# Recognizing the single-stranded DNA-binding protein of Pseudomonas aeruginosa

The target was the single-stranded DNA-binding protein of Pseudomonas aeruginosa, which coats exposed DNA during replication and repair. The site lay mostly on β-strands bearing aromatic, small polar and charged side chains.

Target sequence: MALYRNKVELAGFLGDAPDIRYLPDGTATATLSLATTKRWKDKQSGQPKERTEWHRVVFFKRTAEVAGEYLGKGSHIFVDGELRNRTYQDKDGITRYVTEIVGTFQMIDRKPVDNDKVPSPPKDDAPPVTADDLPISDDIPF

The starting design was a 63-residue minibinder with three helices: SEGPEEADARMNALIARANELFDQLSDEGQRKADRIYRENAYKGMSPKDFIPVLQKLLAEEQQ

Folding the sequences together gives this model.
Amino acid sequence: MALYRNKVELAGFLGDAPDIRYLPDGTATATLSLATTKRWKDKQSGQPKERTEWHRVVFFKRTAEVAGEYLGKGSHIFVDGELRNRTYQDKDGITRYVTEIVGTFQMIDRKPVDNDKVPSPPKDDAPPVTADDLPISDDIPF
Amino acid sequence: SEGPEEADARMNALIARANELFDQLSDEGQRKADRIYRENAYKGMSPKDFIPVLQKLLAEEQQ
């Protein structure tokens, strides 16, 4: 049994296409905002409750390159990663705090992706895309 | 490294603001906000897009 655990799983939609950048050593990074929604029923009132929350997600190396190639606004993905808190100094010397999820992703649906405007085959009531259909092949760096 | 601090700061601020505004809404306001989000999620609704929606809903609750 592990003495430590840092595991985050998210499923949701991208608000914007990933922001692709390269570190000084040439490592690709992809940064994106991912929204998740939880819905449940309030036990007392019986009314539906909803919570939408935004998360900062970061990919590295090949995962980042694949994200930039295949993901765009409204992409629906599953993220498997870990929580990372870090700081940086802004240009005014003020310490800023960032919470982000570092990991990998799988695409949940295979509807047409506007990044390349490729028409897809006709859809039906088929089950969601399986992991075998997703172009994910990279690890989390380190 | 490049000036990632400015990009990080902007994205972080927008994410934090959207989450903060959502939490300030009443239960009814959150249901309305969630409905608007769900209607637009598949074509992309960023924190920047969502903030004006949340601000309008909050203003309506204050009447």
């Amino acid at each position: 049994m592990a003495l430590y655990r840092n595991k985050v799983e998210l499923a949701g939609f991208l608000g914007d296409a990933p922001d692709i950048r390269y570190l000084p050593d040439g490592t690709a990074t992809a940064t994106l905002s991912l929204a998740t929604t939880k819905r449940w029923k309030d036990k007392q009132s019986g009314q539906p409750k909803e919570r939408t929350e935004w998360h900062r997600v970061v990919f590295f190396k090949r995962t980042a390159e694949v994200a930039g190639e295949y993901l765009g606004k409204g992409s629906h993905i599953f993220v498997d990663g870990e929580l990372r808190n870090r700081t940086y100094q802004d240009k005014d010397g003020i310490t800023r705090y960032v919470t982000e999820i570092v990991g990998t992703f799988q695409m949940i649906d295979r509807k047409p992706v506007d990044n390349d405007k490729v028409p897809s085959p006709p859809k039906d009531d088929a089950p969601p895309v399986t992991a075998d259909d997703l172009p994910i092949s990279d690890d989390i760096p380190f | 490294s490049e000036g990632p601090e400015e990009a990080d700061a902007r994205m972080n601020a927008l994410i934090a603001r959207a989450n903060e505004l959502f939490d300030q809404l009443s239960d009814e306001g959150q249901r309305k906000a969630d409905r608007i989000y769900r209607e637009n999620a598949y074509k992309g609704m960023s924190p920047k897009d969502f903030i004006p929606v949340l601000q309008k809903l909050l203003a309506e609750e204050q009447q």

All structures were computed, and each mutation's effect was inferred from the predicted interface rather than measured. Each candidate was made from, and compared with, the best design so far, called the parent sequence.

## The surface around the target's Trp54

With G3S, E5L, D23S and Y37F in place, the binder appeared in prediction to match the parent sequence, which was kept. Ser23 gave up a salt bridge to the target's Arg51, and Phe37 held the target's Ala35 and Trp54 but left Thr52. The binder's Leu5 gained packing on the target's Tyr88 and Asp90, possibly offsetting these losses.

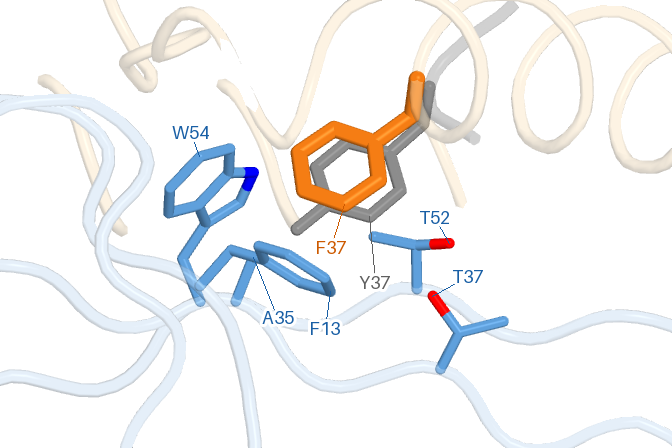
Y37F near the target's Ala35, Thr52 and Trp54, with the old side chain gray, the new one orange and target residues blue. Only one of the repeated predictions is pictured each time, with dashes for its possible hydrogen bonds; only those that persist from model to model count as bonds in the text.

The candidate with I15M and Y37M was predicted to bind far more loosely than the parent sequence. The binder's Ile15 had rested on the target's Ser33, Trp54 and Arg56, with Tyr37 also against Trp54. No reliable complex emerged, so the contacts could not explain the result.

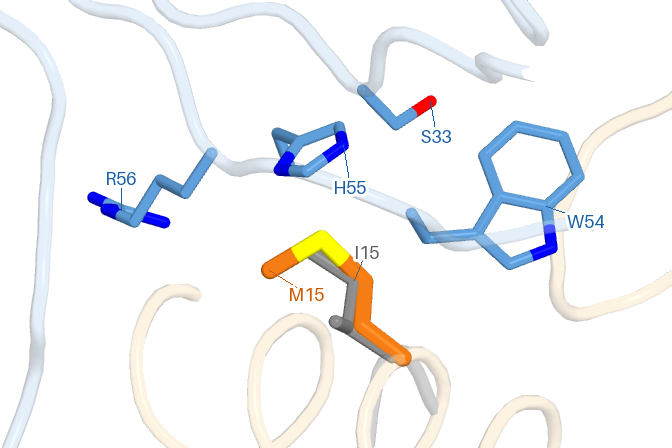
I15M beside the target's Ser33, Trp54 and Arg56.

Carrying M11A and I15L, the binder was severely impaired in predicted binding and could not be placed with confidence. Its Met11 had covered the target's Thr31, Leu32 and Arg56. Alanine probably left that surface bare, while leucine, branching farther out than isoleucine, may have fitted differently next door.

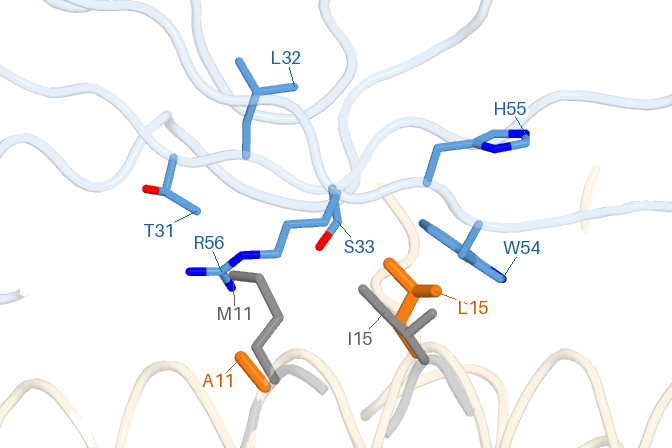
I15L and M11A near the target's Thr31, Ser33, Trp54 and Arg56.

With E2D, A41L, P47I and F50Y, the modelled binder fell far short of the parent sequence and had no dependable binding geometry. Its Ala41 had touched the target's Phe13, while Pro47 and Phe50 had met the target's Trp54. Larger side chains may have crowded these contacts.

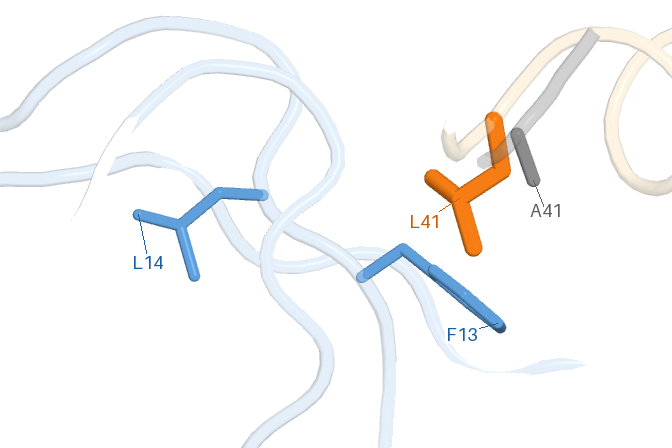
A41L near the target's Phe13 and Leu14, with the variant laid onto the earlier design's pose.

For A7T, R38D, P47S and F50G, the prediction was much looser binding, with the binder's placement uncertain. Serine and glycine removed two rings that had packed on the target's Trp54, plausibly stripping its hydrophobic cover. The charge reversal at binder position 38 could also have contributed.

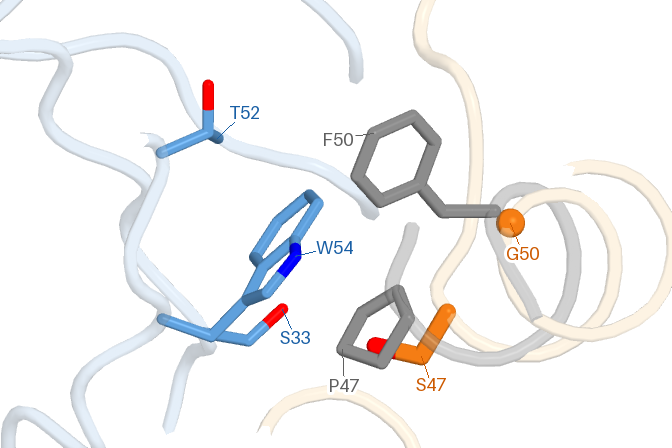
P47S and F50G near the target's Ser33, Thr52 and Trp54, with the variant laid onto the earlier design's pose.

## Helix 2 and the target's polar strand

Carrying E2V, A9I, M11W and D34E, the candidate was greatly weakened in computed binding and yielded no trustworthy complex. Tryptophan may have been too bulky for the space the binder's Met11 had filled. Glu34 also kept a negative charge where Asp34 had sat near the target's Glu50.

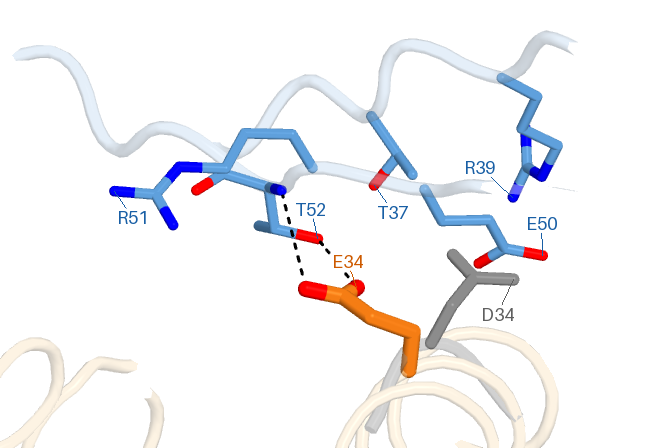
D34E near the target's Arg39, Glu50 and Thr52.

With D27Q and Q30K in place, the binder was predicted to underperform the parent sequence. Its Gln27 hydrogen-bonded to the backbone of the target's Pro48 but lacked Asp27's salt bridge to Lys49, probably a poor exchange. The binder's Lys30, like the glutamine before it, only grazed the target's Glu50.

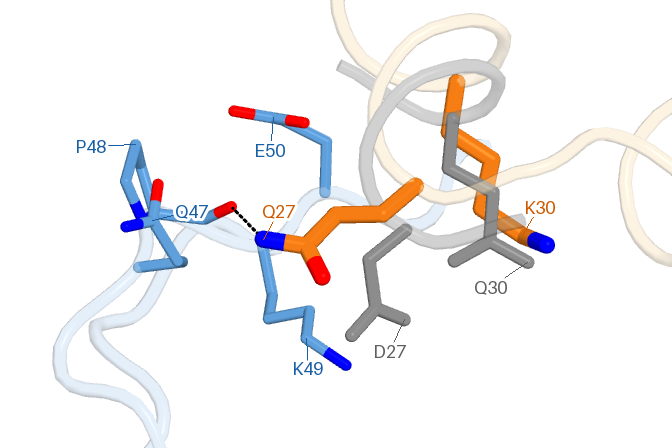
D27Q and Q30K beside the target's Pro48, Lys49 and Glu50.

The candidate with E5L and D34S was predicted to bind far more tightly and became the parent sequence. Its Ser34 kept the hydrogen bond to the target's Thr52 without placing a negative charge beside the target's Glu50, which now formed a salt bridge with the binder's Arg38. Relief of repulsion was the likeliest explanation, since the binder's Leu5 only brushed the target's Tyr88 and Gln89, though neither mutation was tested alone.

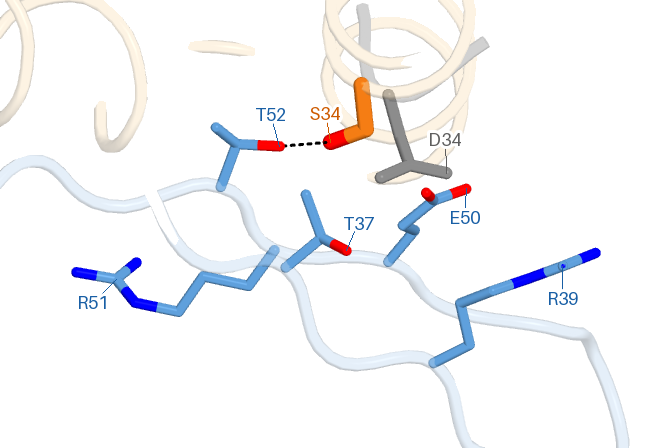
D34S near the target's Arg39, Glu50 and Thr52.

Carrying A9G, D23E, Y42E and K43A, the binder was essentially unchanged in predicted binding, and the parent sequence stayed. Glu23 preserved the salt bridge to the target's Arg51. Gly9 drew away from the target's Tyr88, Glu42 packed on the target's Phe13, and binder position 43 remained marginal, suggesting tolerant edges.

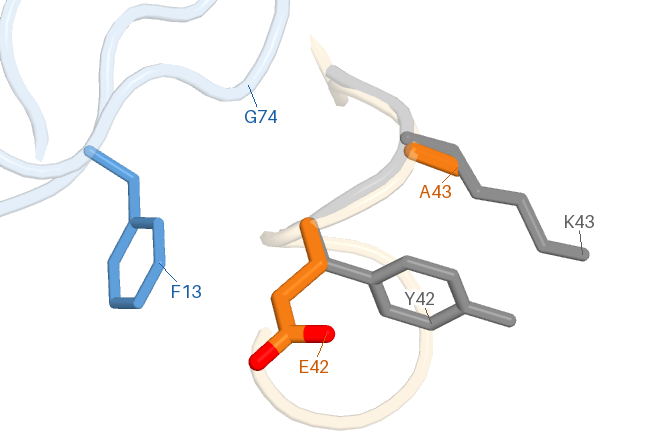
Y42E and K43A near the target's Phe13 and Gly74.

## Packing and backbone contacts at the center

With I15M and D23G in place, the modelled binder roughly matched the parent sequence and did not replace it. Its Met15 covered the target's Ser33, Trp54 and Arg56 as isoleucine had. Gly23 lost the salt bridge to the target's Arg51, again at no evident net cost. The binder's Pro4 gained a backbone hydrogen bond to the target's Arg21, while its Phe50 slipped off the target's Trp54.

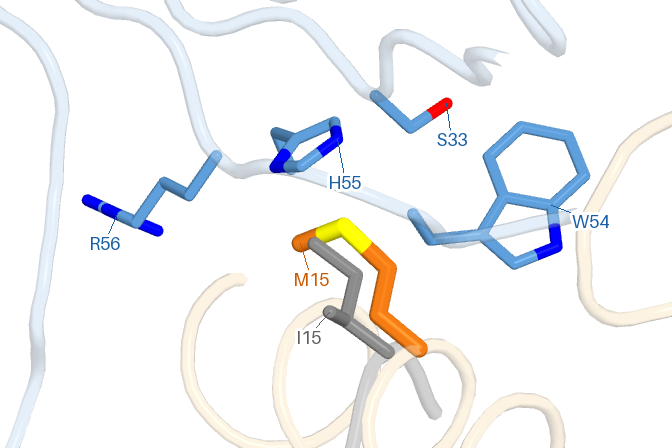
I15M against the target's Ser33, Trp54 and Arg56.

For N19Q, Y37L, S46G and F50L, the computed outcome was far looser binding. The binder's Asn19 had hydrogen-bonded to the backbone of the target's Trp54, whereas the longer glutamine bonded to that of Thr52. The binder's Leu37 packed only on the target's Thr52, and its Leu50 scarcely reached Trp54. Losing several contacts with that one tryptophan probably did the damage.

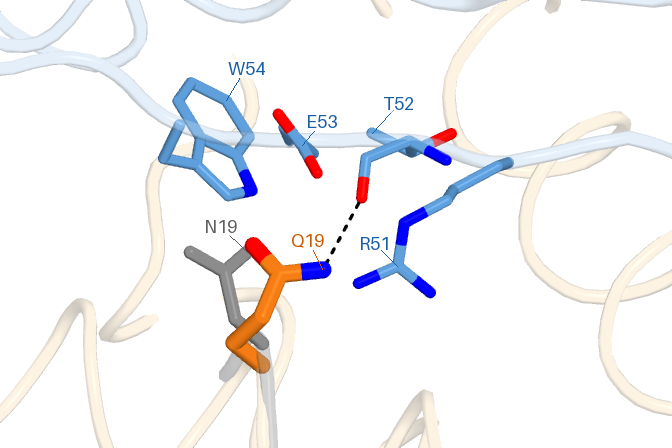
N19Q near the target's Thr52, Glu53 and Trp54, with the old binder laid onto the new pose.

Carrying G44S and P47F, the candidate was strongly impaired in predicted binding. Its Phe47 still packed on the target's Ser33 and Trp54, and both new residues made backbone hydrogen bonds. However, the binder shifted, losing packing on the target's Phe13, Gly15 and Thr52. A larger ring or a less flexible loop may have displaced it.

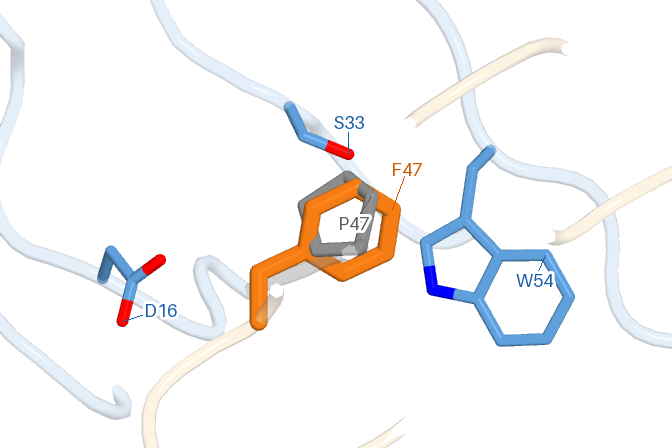
P47F near the target's Asp16, Ser33 and Trp54, with the old binder laid onto the new pose.

With I15M, Y37M, K48A and L54V in place, the binder was predicted to outbind the parent sequence and succeeded it. Both methionines kept their predecessors' packing, and the binder's Ser34 added a hydrogen bond to the backbone of the target's Thr52, although contacts with the target's Thr31, Arg86 and Tyr88 lapsed. Ala48 and Val54 of the binder made no steady contact. The same methionines had fared very poorly in the starting design, so their effect apparently depended on the surrounding sequence.

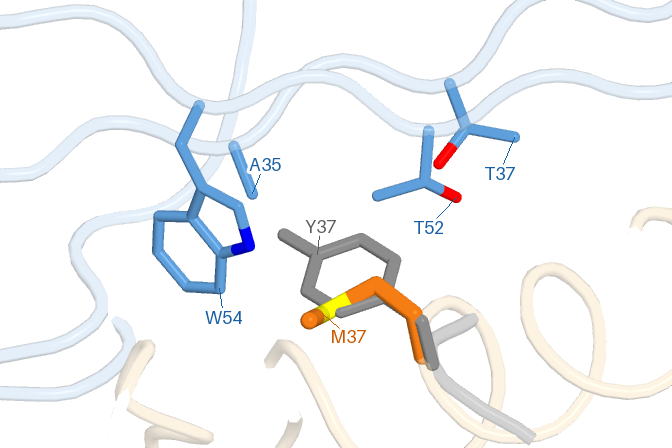
Y37M near the target's Ala35, Thr52 and Trp54, with the old binder laid onto the new pose.

The candidate with L14F, M15L, N19S and I36T was modelled as binding much more loosely than the parent sequence. Its Leu15 no longer reached the target's Ser33, and the short Ser19 lost both packing and the backbone hydrogen bond at the target's Trp54. These losses seemed the likeliest cause, as binder positions 14 and 36 had no steady target contact.

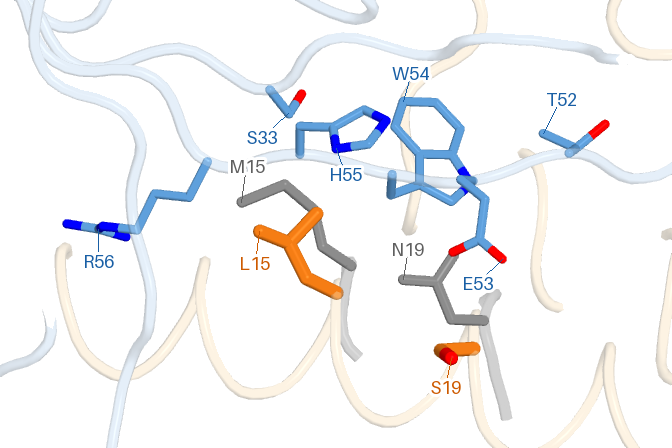
M15L and N19S near the target's Ser33, Trp54 and Arg56.

## The charged flanks

Carrying R31H and P52E, the binder was about level in predicted binding with the parent sequence, which was retained. Its Arg31 had hydrogen-bonded to the backbone of the target's Pro48 and packed along Pro48, Lys49 and Glu50. Histidine only skimmed them, and the binder's Glu52 made no steady contact, suggesting that this flank contributed little.

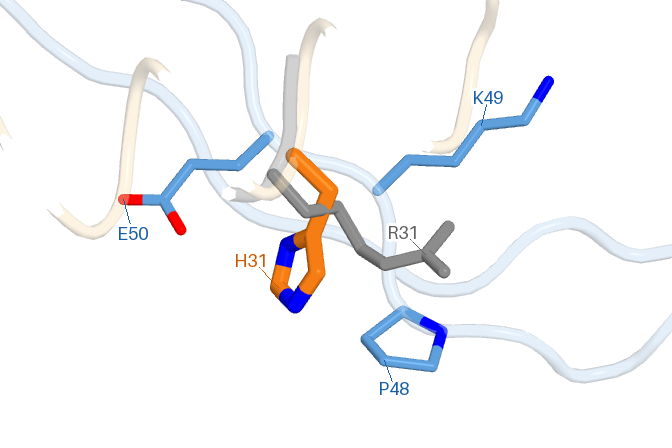
R31H beside the target's Pro48, Lys49 and Glu50.

With D8A, R17Q, A18R and Q55M in place, the binder was predicted to fall far below the parent sequence, and no credible complex formed. Ala8 could not keep Asp8's salt bridge to the target's Arg56, while Arg18 put a long, charged side chain where alanine had grazed the target's Trp54. Either could have been responsible.

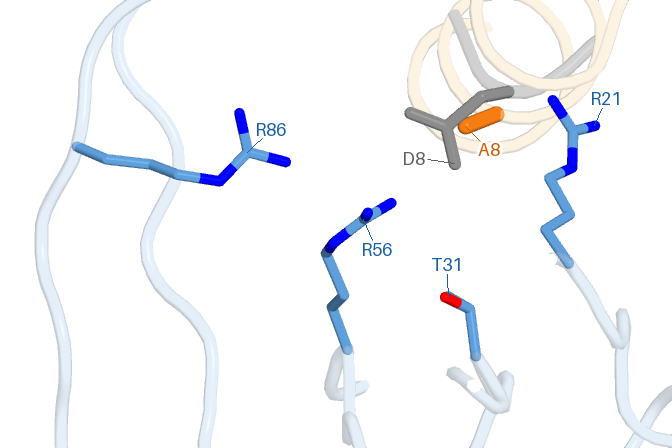
D8A near the target's Arg21, Arg56 and Arg86, with the variant laid onto the earlier design's pose.

## The interface as a whole

The best design carried E5L, I15M, D34S, Y37M, K48A and L54V, and its confidently modelled interface was predicted to be far better than the starting one.

Final sequence: SEGPLEADARMNALMARANELFDQLSDEGQRKASRIMRENAYKGMSPADFIPVVQKLLAEEQQ

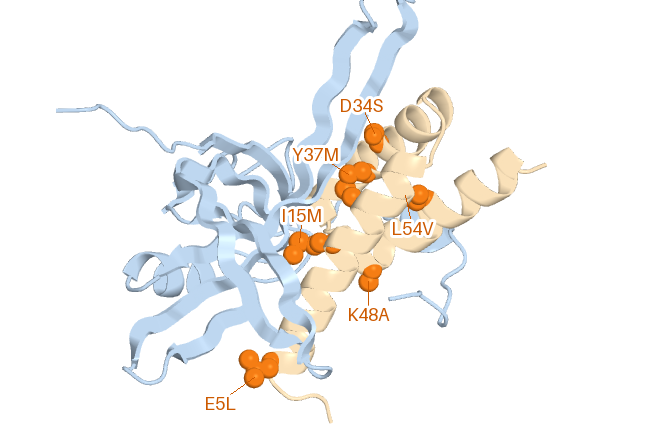
The final complex, with the target pale blue, the binder pale orange and the side chains that differ from the start as orange spheres.

The predictions favored a close hydrophobic fit around the target's Trp54, supplied by the binder's Met15, Met37, Pro47 and Phe50, with Met11 nearby and Asn19 bonding to the target's backbone. Isoleucine also served at binder position 15, as did aromatic rings at 37. Among polar contacts, they favored a small, neutral hydrogen-bonding residue at binder position 34, with Arg38 paired to the target's Glu50, and acids at binder positions 8 and 27 facing the target's Arg56 and Lys49. Binder positions 23 and 31 appeared more forgiving.

The predictions disfavored an acid at binder position 34, leucine at 15 or 37, replacement of Asn19, Pro47 or Phe50, and large size changes at 11. Because every candidate combined mutations, these preferences remained inferences about individual positions.